Q: The target is a YgiT-type zinc finger protein from Chloroflexota.

Target sequence: MICIVCREAYTTQSLTSIQFERDEFRAMVKKIPAQVCPACGESYLEEGIAEELLKRVQDIMAEGEMDVVLEYR

Starting nanobody, numbered sequentially: QVQLQESGGGLVQAGGSLRLSCAASGNLSNILYMGWYRQAPGKERELVAGIYTSGSTTYADSVKGRFTISRDNAKNTVYLQMNSLKPEDTAVYYCAVIRLLMVNGPRLKTYWGQGTQVTVSS

The two are predicted to dock like this:
Amino acid sequence: MICIVCREAYTTQSLTSIQFERDEFRAMVKKIPAQVCPACGESYLEEGIAEELLKRVQDIMAEGEMDVVLEYR
Amino acid sequence: QVQLQESGGGLVQAGGSLRLSCAASGNLSNILYMGWYRQAPGKERELVAGIYTSGSTTYADSVKGRFTISRDNAKNTVYLQMNSLKPEDTAVYYCAVIRLLMVNGPRLKTYWGQGTQVTVSS
């Protein structure tokens, strides 16, 4: 798709990282499938992937961990 | 950027019912999740119920069968119907919204309401 933010390039299928922060909890999830703009670097996640990630991160936070780094797969 | 207004709390006898509402306003783009959390004195804030954009719901074990979360997408409002209330349900109830933010890299951000007191007397 044409990048919505910069409008300078078409996005390509690639990998991105996402951060989640709530109070003292921090999580980084790496190697997430995404459309990425090669010109400005903006990442666009599918809604289903974003929801899956959120479910996983909320489960990890409920277990009491404070700082986690994990991979999508 | 997101404002959340809770309502519907109050004092109720055990066995009674309350319905909480949370209306979201401001920048409502890319909301993935709306939920209710509660915090009793001396305890940590805990999940009560949540609803994802897909309609998928989650409930704490302690409220399953008694509480129902629902959502009015047109009004960006989430509801918590609380039936068969018990004294242990006494807490401040907070509404939460989680947005996917994409400017300067993707991140998930939680927004909180001010909370509404629910008190269940025996």

A: All structures and binding effects here are predicted by computer, not measured in a laboratory.

Q: The first candidate has T53->G and S54->G in the binder's CDR2. T53 grazes the target's E47 and E51, and S54 hydrogen-bonds to E51. What happens?

A: Predicted affinity is about the same, so the starting design stays. G54 bonds to E51 through its backbone, which may make the serine dispensable.

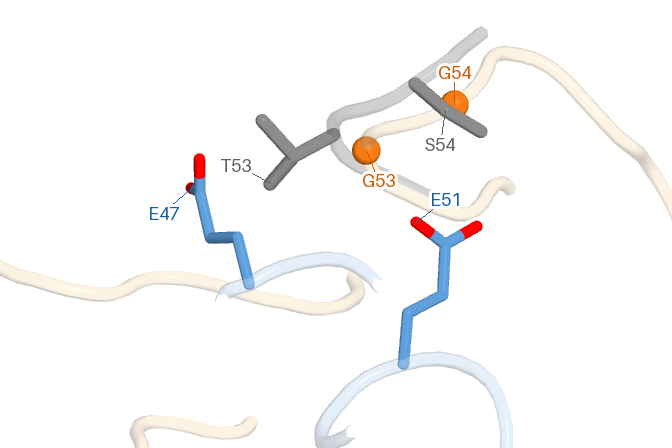
T53->G and S54->G beside E47 and E51, with old side chains gray, new ones orange and target residues blue. The close-ups each come from a single predicted structure, whose polar contacts are dashed; the text follows the consensus of the predictions, so the two can differ.

Q: What about Y52->L? This CDR2 tyrosine lies against the target's helical E51, L54 and K55 and hydrogen-bonds to Q58.

A: Predicted affinity is far lower, with no reliable binding geometry. Leucine probably cannot replace the broad ring and its hydroxyl.

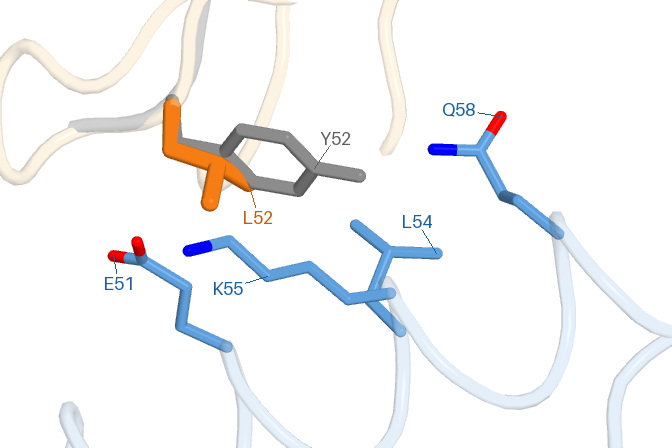
Y52->L laid onto the earlier pose, with E51, L54, K55 and Q58.

Q: And S54->H, replacing the serine bonded to the target's E51?

A: It is expected to hurt badly. The binder's placement becomes uncertain, leaving no contacts to explain why.

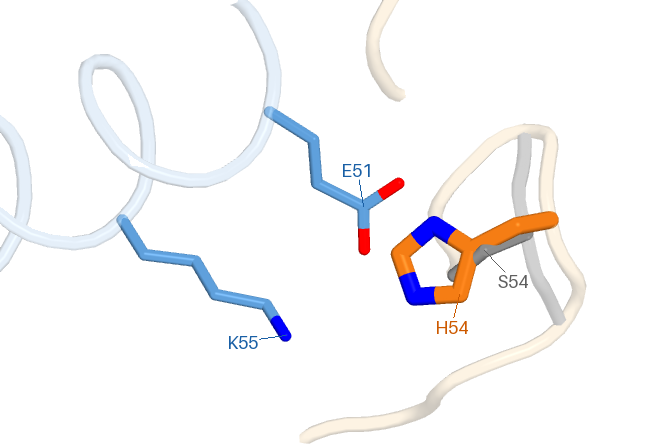
S54->H laid onto the earlier pose, near E51 and K55.

Q: How does T53->K fare, where threonine only brushes the target's E47 and E51?

A: Predicted affinity is higher, making this the best design so far. K53 rests against E47 and forms a salt bridge, so a long, positive side chain seems to suit this acidic spot.

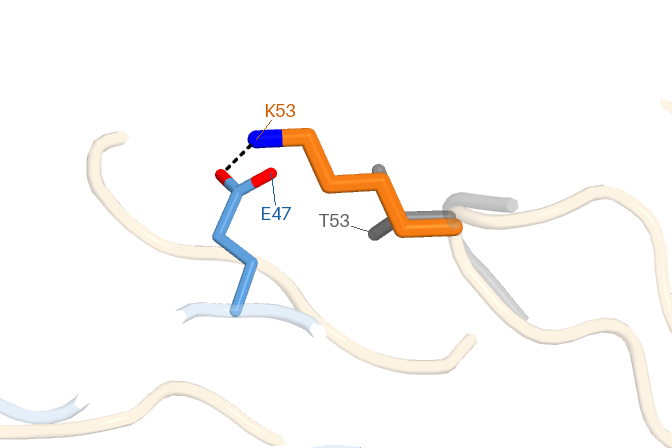
T53->K beside E47.

Q: Next are Y33->L in CDR1 and I98->L in CDR3. Both original residues touch the target's L54, and Y33 also meets Q58.

A: The pair is expected to hurt greatly, and no dependable complex emerges. Shape may matter as much as hydrophobicity here, though either mutation could be responsible.

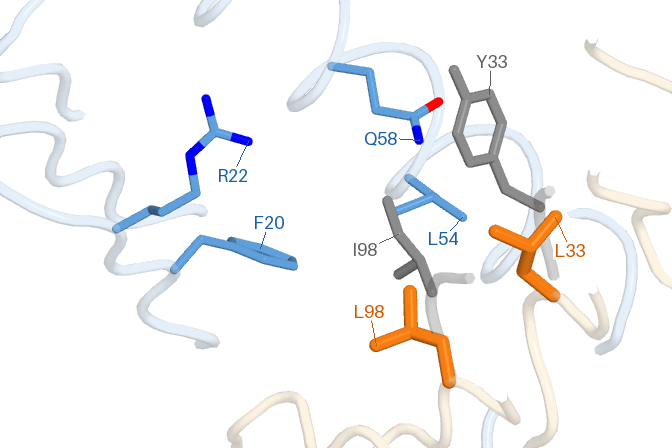
Y33->L and I98->L with F20, R22, L54 and Q58.

Q: What of L108->F in CDR3? The leucine contacts the target's I18, F20 and L54, and its backbone pairs with Q19.

A: This is expected to help, and it is carried forward. F108 keeps those contacts and reaches the target's L53, probably filling the hydrophobic patch between strand and helix more completely.

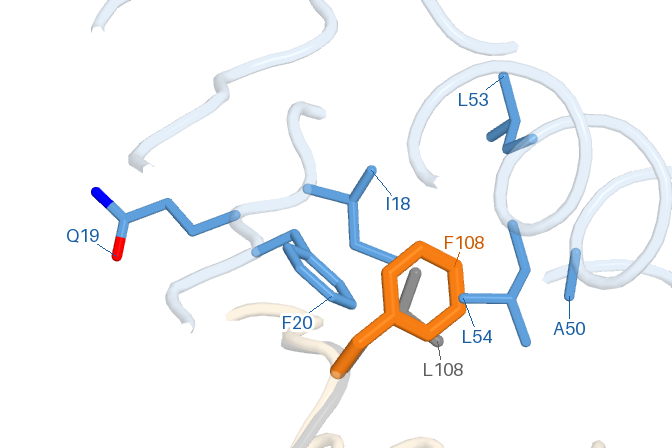
L108->F among I18, Q19, F20, A50, L53 and L54.

Q: Suppose L32->F joins Y52->W. The binder's L32 sits against the target's A50 and L54, while Y52 covers E51, L54 and K55 and bonds to Q58.

A: Predicted affinity is much lower, and the modelled arrangement is unreliable. Bigger rings may crowd the helix, but their separate effects are unknown.

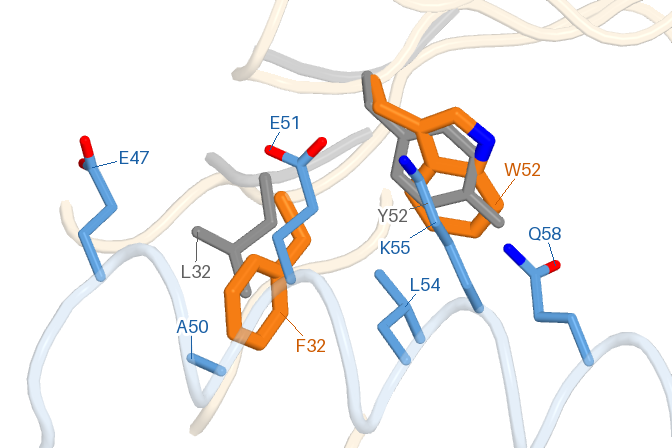
L32->F and Y52->W laid onto the earlier pose, with E47, A50, E51, L54, K55 and Q58.

Q: What does Y52->H do at that same contact with the helix and Q58?

A: It is expected to hurt severely, with no trustworthy fit. Histidine is aromatic and can hydrogen-bond, but it likely lacks tyrosine's reach and nonpolar surface.

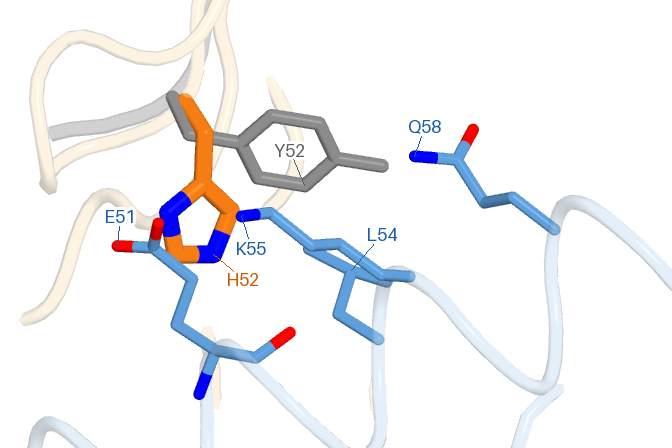
Y52->H laid onto the earlier pose, with E51, L54, K55 and Q58.

Q: And F108->I, where the ring touches the target's I18, F20, L53 and L54?

A: Predicted affinity is lower, so F108 stays. Isoleucine keeps I18, F20 and the backbone bond to Q19 but loses L53 and L54, suggesting that spanning strand and helix matters.

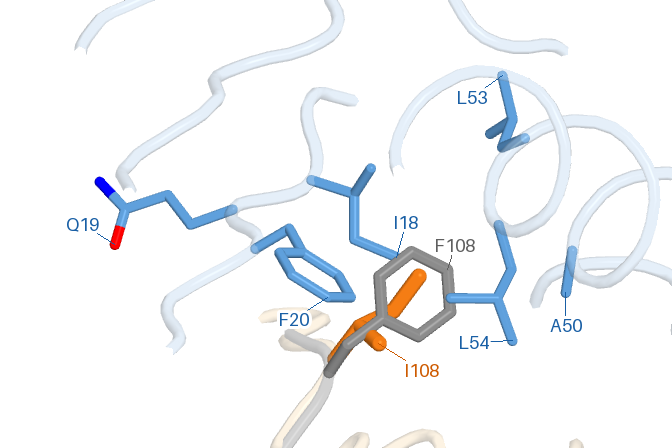
F108->I among I18, Q19, F20, A50, L53 and L54.

Q: What follows from I98->R, replacing an isoleucine that leans on the target's L54?

A: The result is a far lower predicted affinity and no credible placement. A long, charged side chain is probably a poor match for this nonpolar contact.

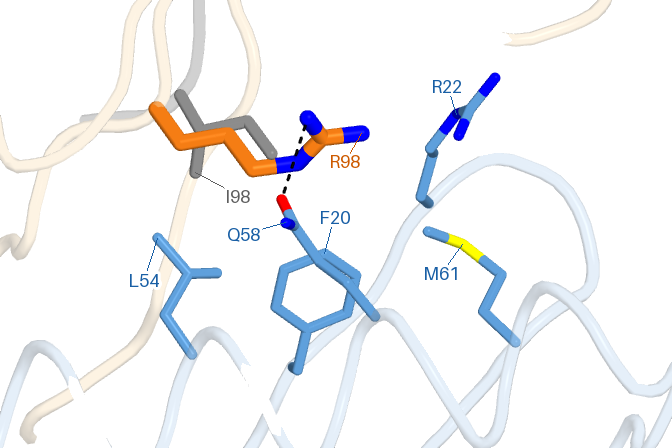
I98->R with F20, R22, L54, Q58 and M61.

Q: Another candidate combines S54->D with T110->D in CDR3. S54 hydrogen-bonds to the target's E51, and T110 touches and bonds to its R22.

A: Together they are expected to help, and both enter the best design so far. D110 forms a salt bridge with R22. D54 forms one with K55 and keeps a backbone bond to E51, despite their like charges. Either bridge could explain the gain.

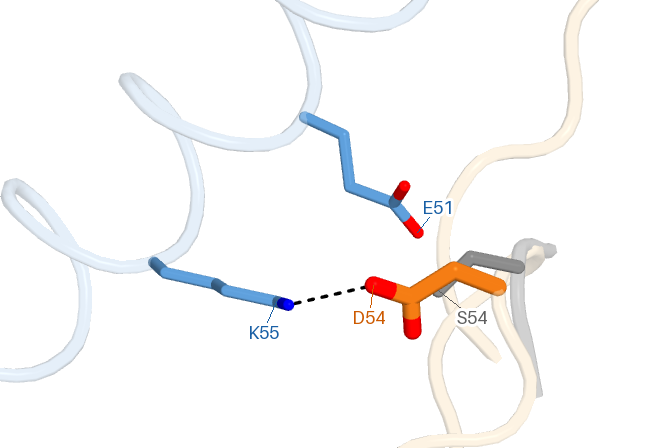
S54->D between E51 and K55.

Q: How about N30->H in CDR1 with N104->G in CDR3? N30 has no lasting target contact, and N104 only skims the target's E42.

A: Predicted affinity is higher, and both are kept. H30 hydrogen-bonds to the target's E47, and G104 bonds to E42 through its backbone. Glycine's flexibility may let the loop settle, but the credit cannot be divided.

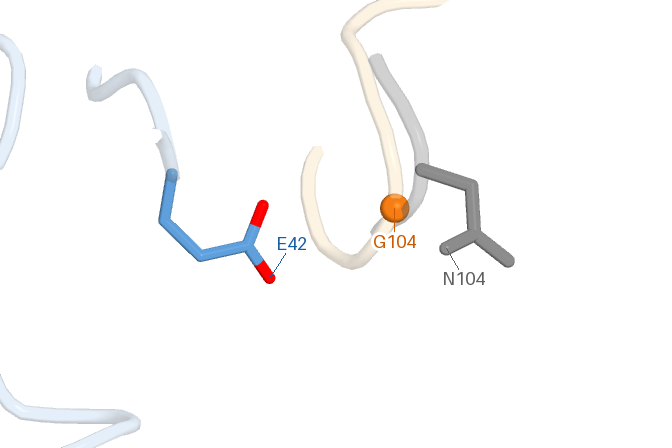
N104->G beside E42.

Q: Now take I98->N with R107->P. The binder's I98 touches the target's L54, and R107 lies along Q19.

A: They are expected to hurt heavily, and the complex cannot be modelled with confidence. Asparagine makes a nonpolar contact polar, while proline may distort the backbone running beside Q19. Either could suffice.

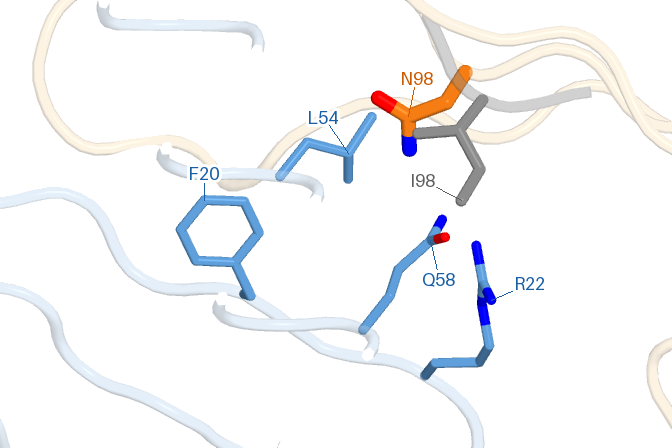
I98->N with F20, R22, L54 and Q58.

Q: D54->K reverses a charge. The aspartate bridges to the target's K55 and sits against E51. What is the effect?

A: Predicted affinity is essentially unchanged, so D54 remains. K54 loses the bridge and the repulsion from E51, while keeping the backbone bond. Those changes may cancel, or charge may matter little here.

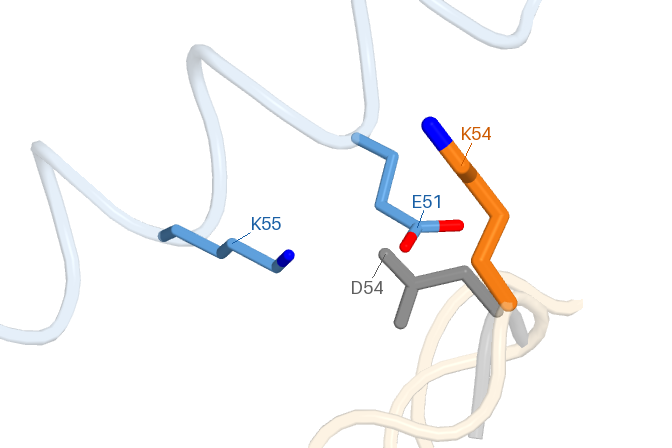
D54->K between E51 and K55.

Q: What if D54->I comes with M102->F? D54 contacts the target's E51 and K55, and M102 in CDR3 rests on Y44 and L45.

A: This combination is expected to hurt. I54 holds E51 without the K55 bridge, and F102 touches only Y44. Since lysine gives up that bridge harmlessly, the rigid ring may be the cause, though neither mutation is isolated.

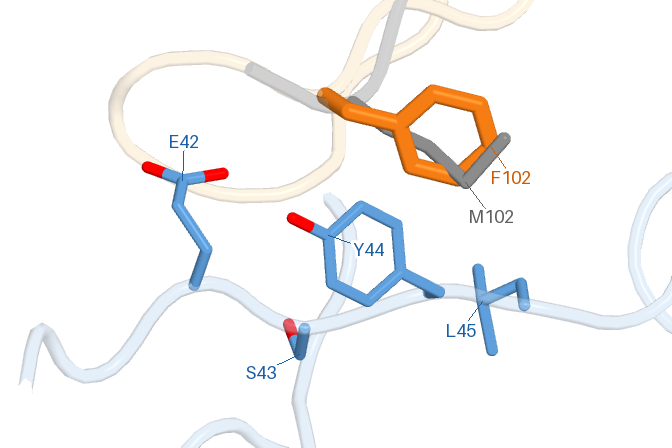
M102->F with E42, S43, Y44 and L45.

Q: And Y33->D, where the binder's ring now lies against the target's Q58?

A: Predicted affinity is sharply lower. D33 forms a salt bridge with the target's R22, but that apparently cannot make up for losing the ring against the helix.

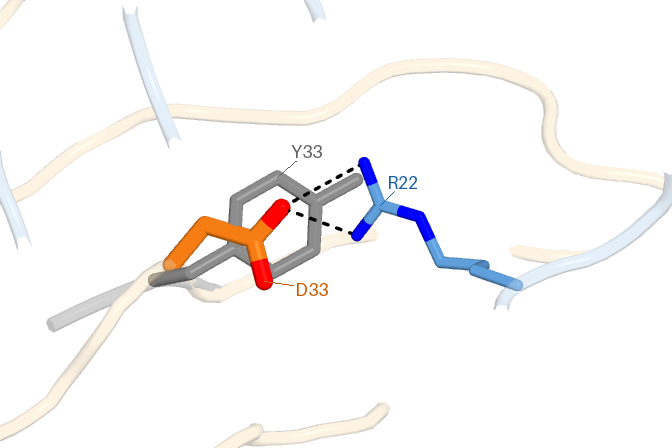
Y33->D near R22, with the old binder laid onto the new pose.

Q: Consider Y52->R with P106->T. Y52 covers the target's E51, L54 and K55 and bonds to Q58. P106 in CDR3 touches I18 and S43 and pairs with Q19's backbone.

A: A large drop in affinity is predicted. R52 keeps K55 and Q58 and bridges to D59, but leaves E51 and L54. T106 touches I18 and L45 and loses S43 and the Q19 bond. Losses on both helix and strand may contribute.

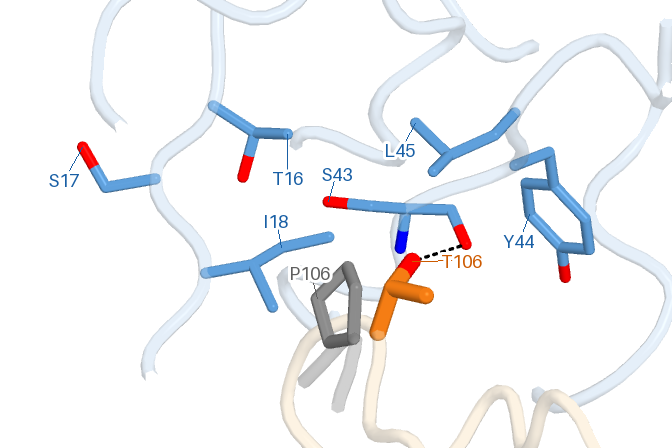
P106->T with T16, S17, I18, S43, Y44 and L45.

Q: What about L32->Y with I98->V? Both original residues touch the target's L54, and L32 also meets E47 and A50.

A: These are expected to hurt a great deal. V98 still touches L54, but Y32 trades it for E51, and the binder's H30 and K53 lose contacts with E47. The bulkier tyrosine may disturb its neighbours, although the smaller valine could also cost something.

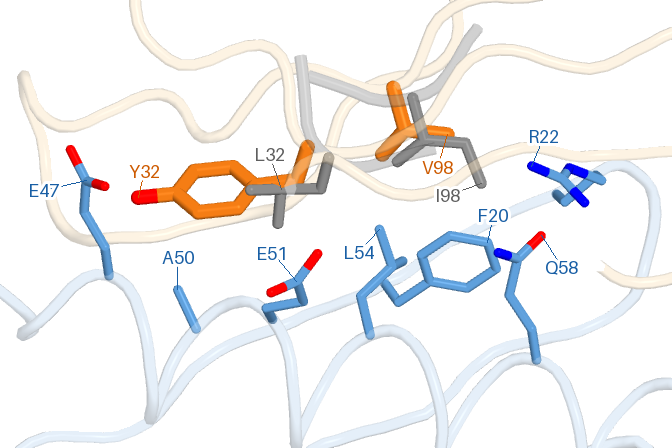
L32->Y and I98->V with F20, R22, E47, A50, E51, L54 and Q58.

Q: How does L100->Y in CDR3 fare, where leucine touches the target's A50?

A: Predicted affinity is lower. Y100 adds contacts with the target's I18 and L45, including a bond to L45's backbone. However, the binder's M102 loses L45, and P106 and R107 lose contacts with Q19, so the ring seems to displace the rest of the loop.

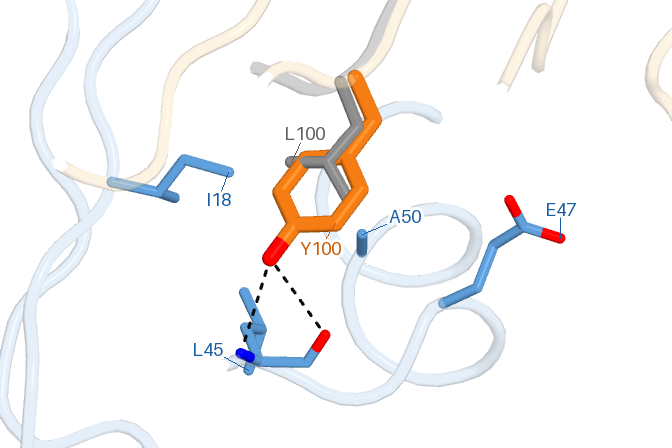
L100->Y with I18, L45, E47 and A50.

Q: Which design is best overall?

A: It carries N30->H, T53->K, S54->D, N104->G, L108->F and T110->D. Its predicted affinity is far higher than the starting design's, and its interface is modelled with confidence.

Final sequence: QVQLQESGGGLVQAGGSLRLSCAASGNLSHILYMGWYRQAPGKERELVAGIYKDGSTTYADSVKGRFTISRDNAKNTVYLQMNSLKPEDTAVYYCAVIRLLMVGGPRFKDYWGQGTQVTVSS

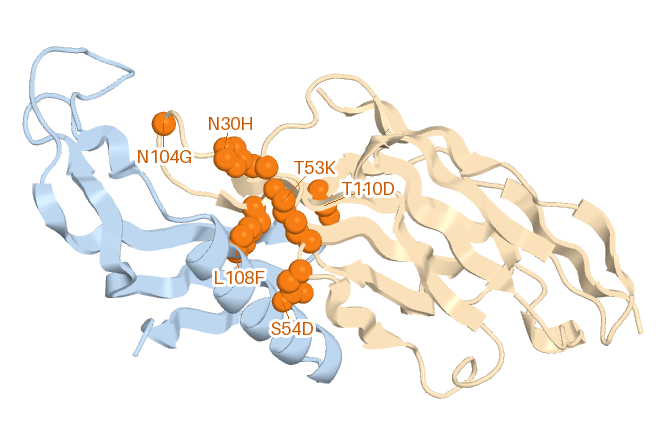
The whole final complex, with the target pale blue, the binder pale orange and side chains that differ from the start as orange spheres.

Q: What does this target want from a binder?

A: The predictions favor close hydrophobic packing with polar contacts around it. At binder position 108, phenylalanine spans the target's I18, F20, L53 and L54 better than leucine or isoleucine. Along the target's helix, they favor tyrosines at binder positions 52 and 33 and the aliphatic L32, I98 and L100, though L32 is only ever changed alongside another residue. The backbones of P106 and F108 pair with the target's Q19.

At the edges, the predictions favor lysine at 53 facing the target's E47. H30 near E47, G104 near E42 and D110 opposite R22 also appear suitable, but each comes as part of a pair. Position 54 accepts either charge, though histidine fares poorly there.

The predictions argue against replacing either tyrosine, putting a charge at 98, enlarging 100 to tyrosine, or gaining a contact at the expense of existing packing and the backbone pairing with Q19.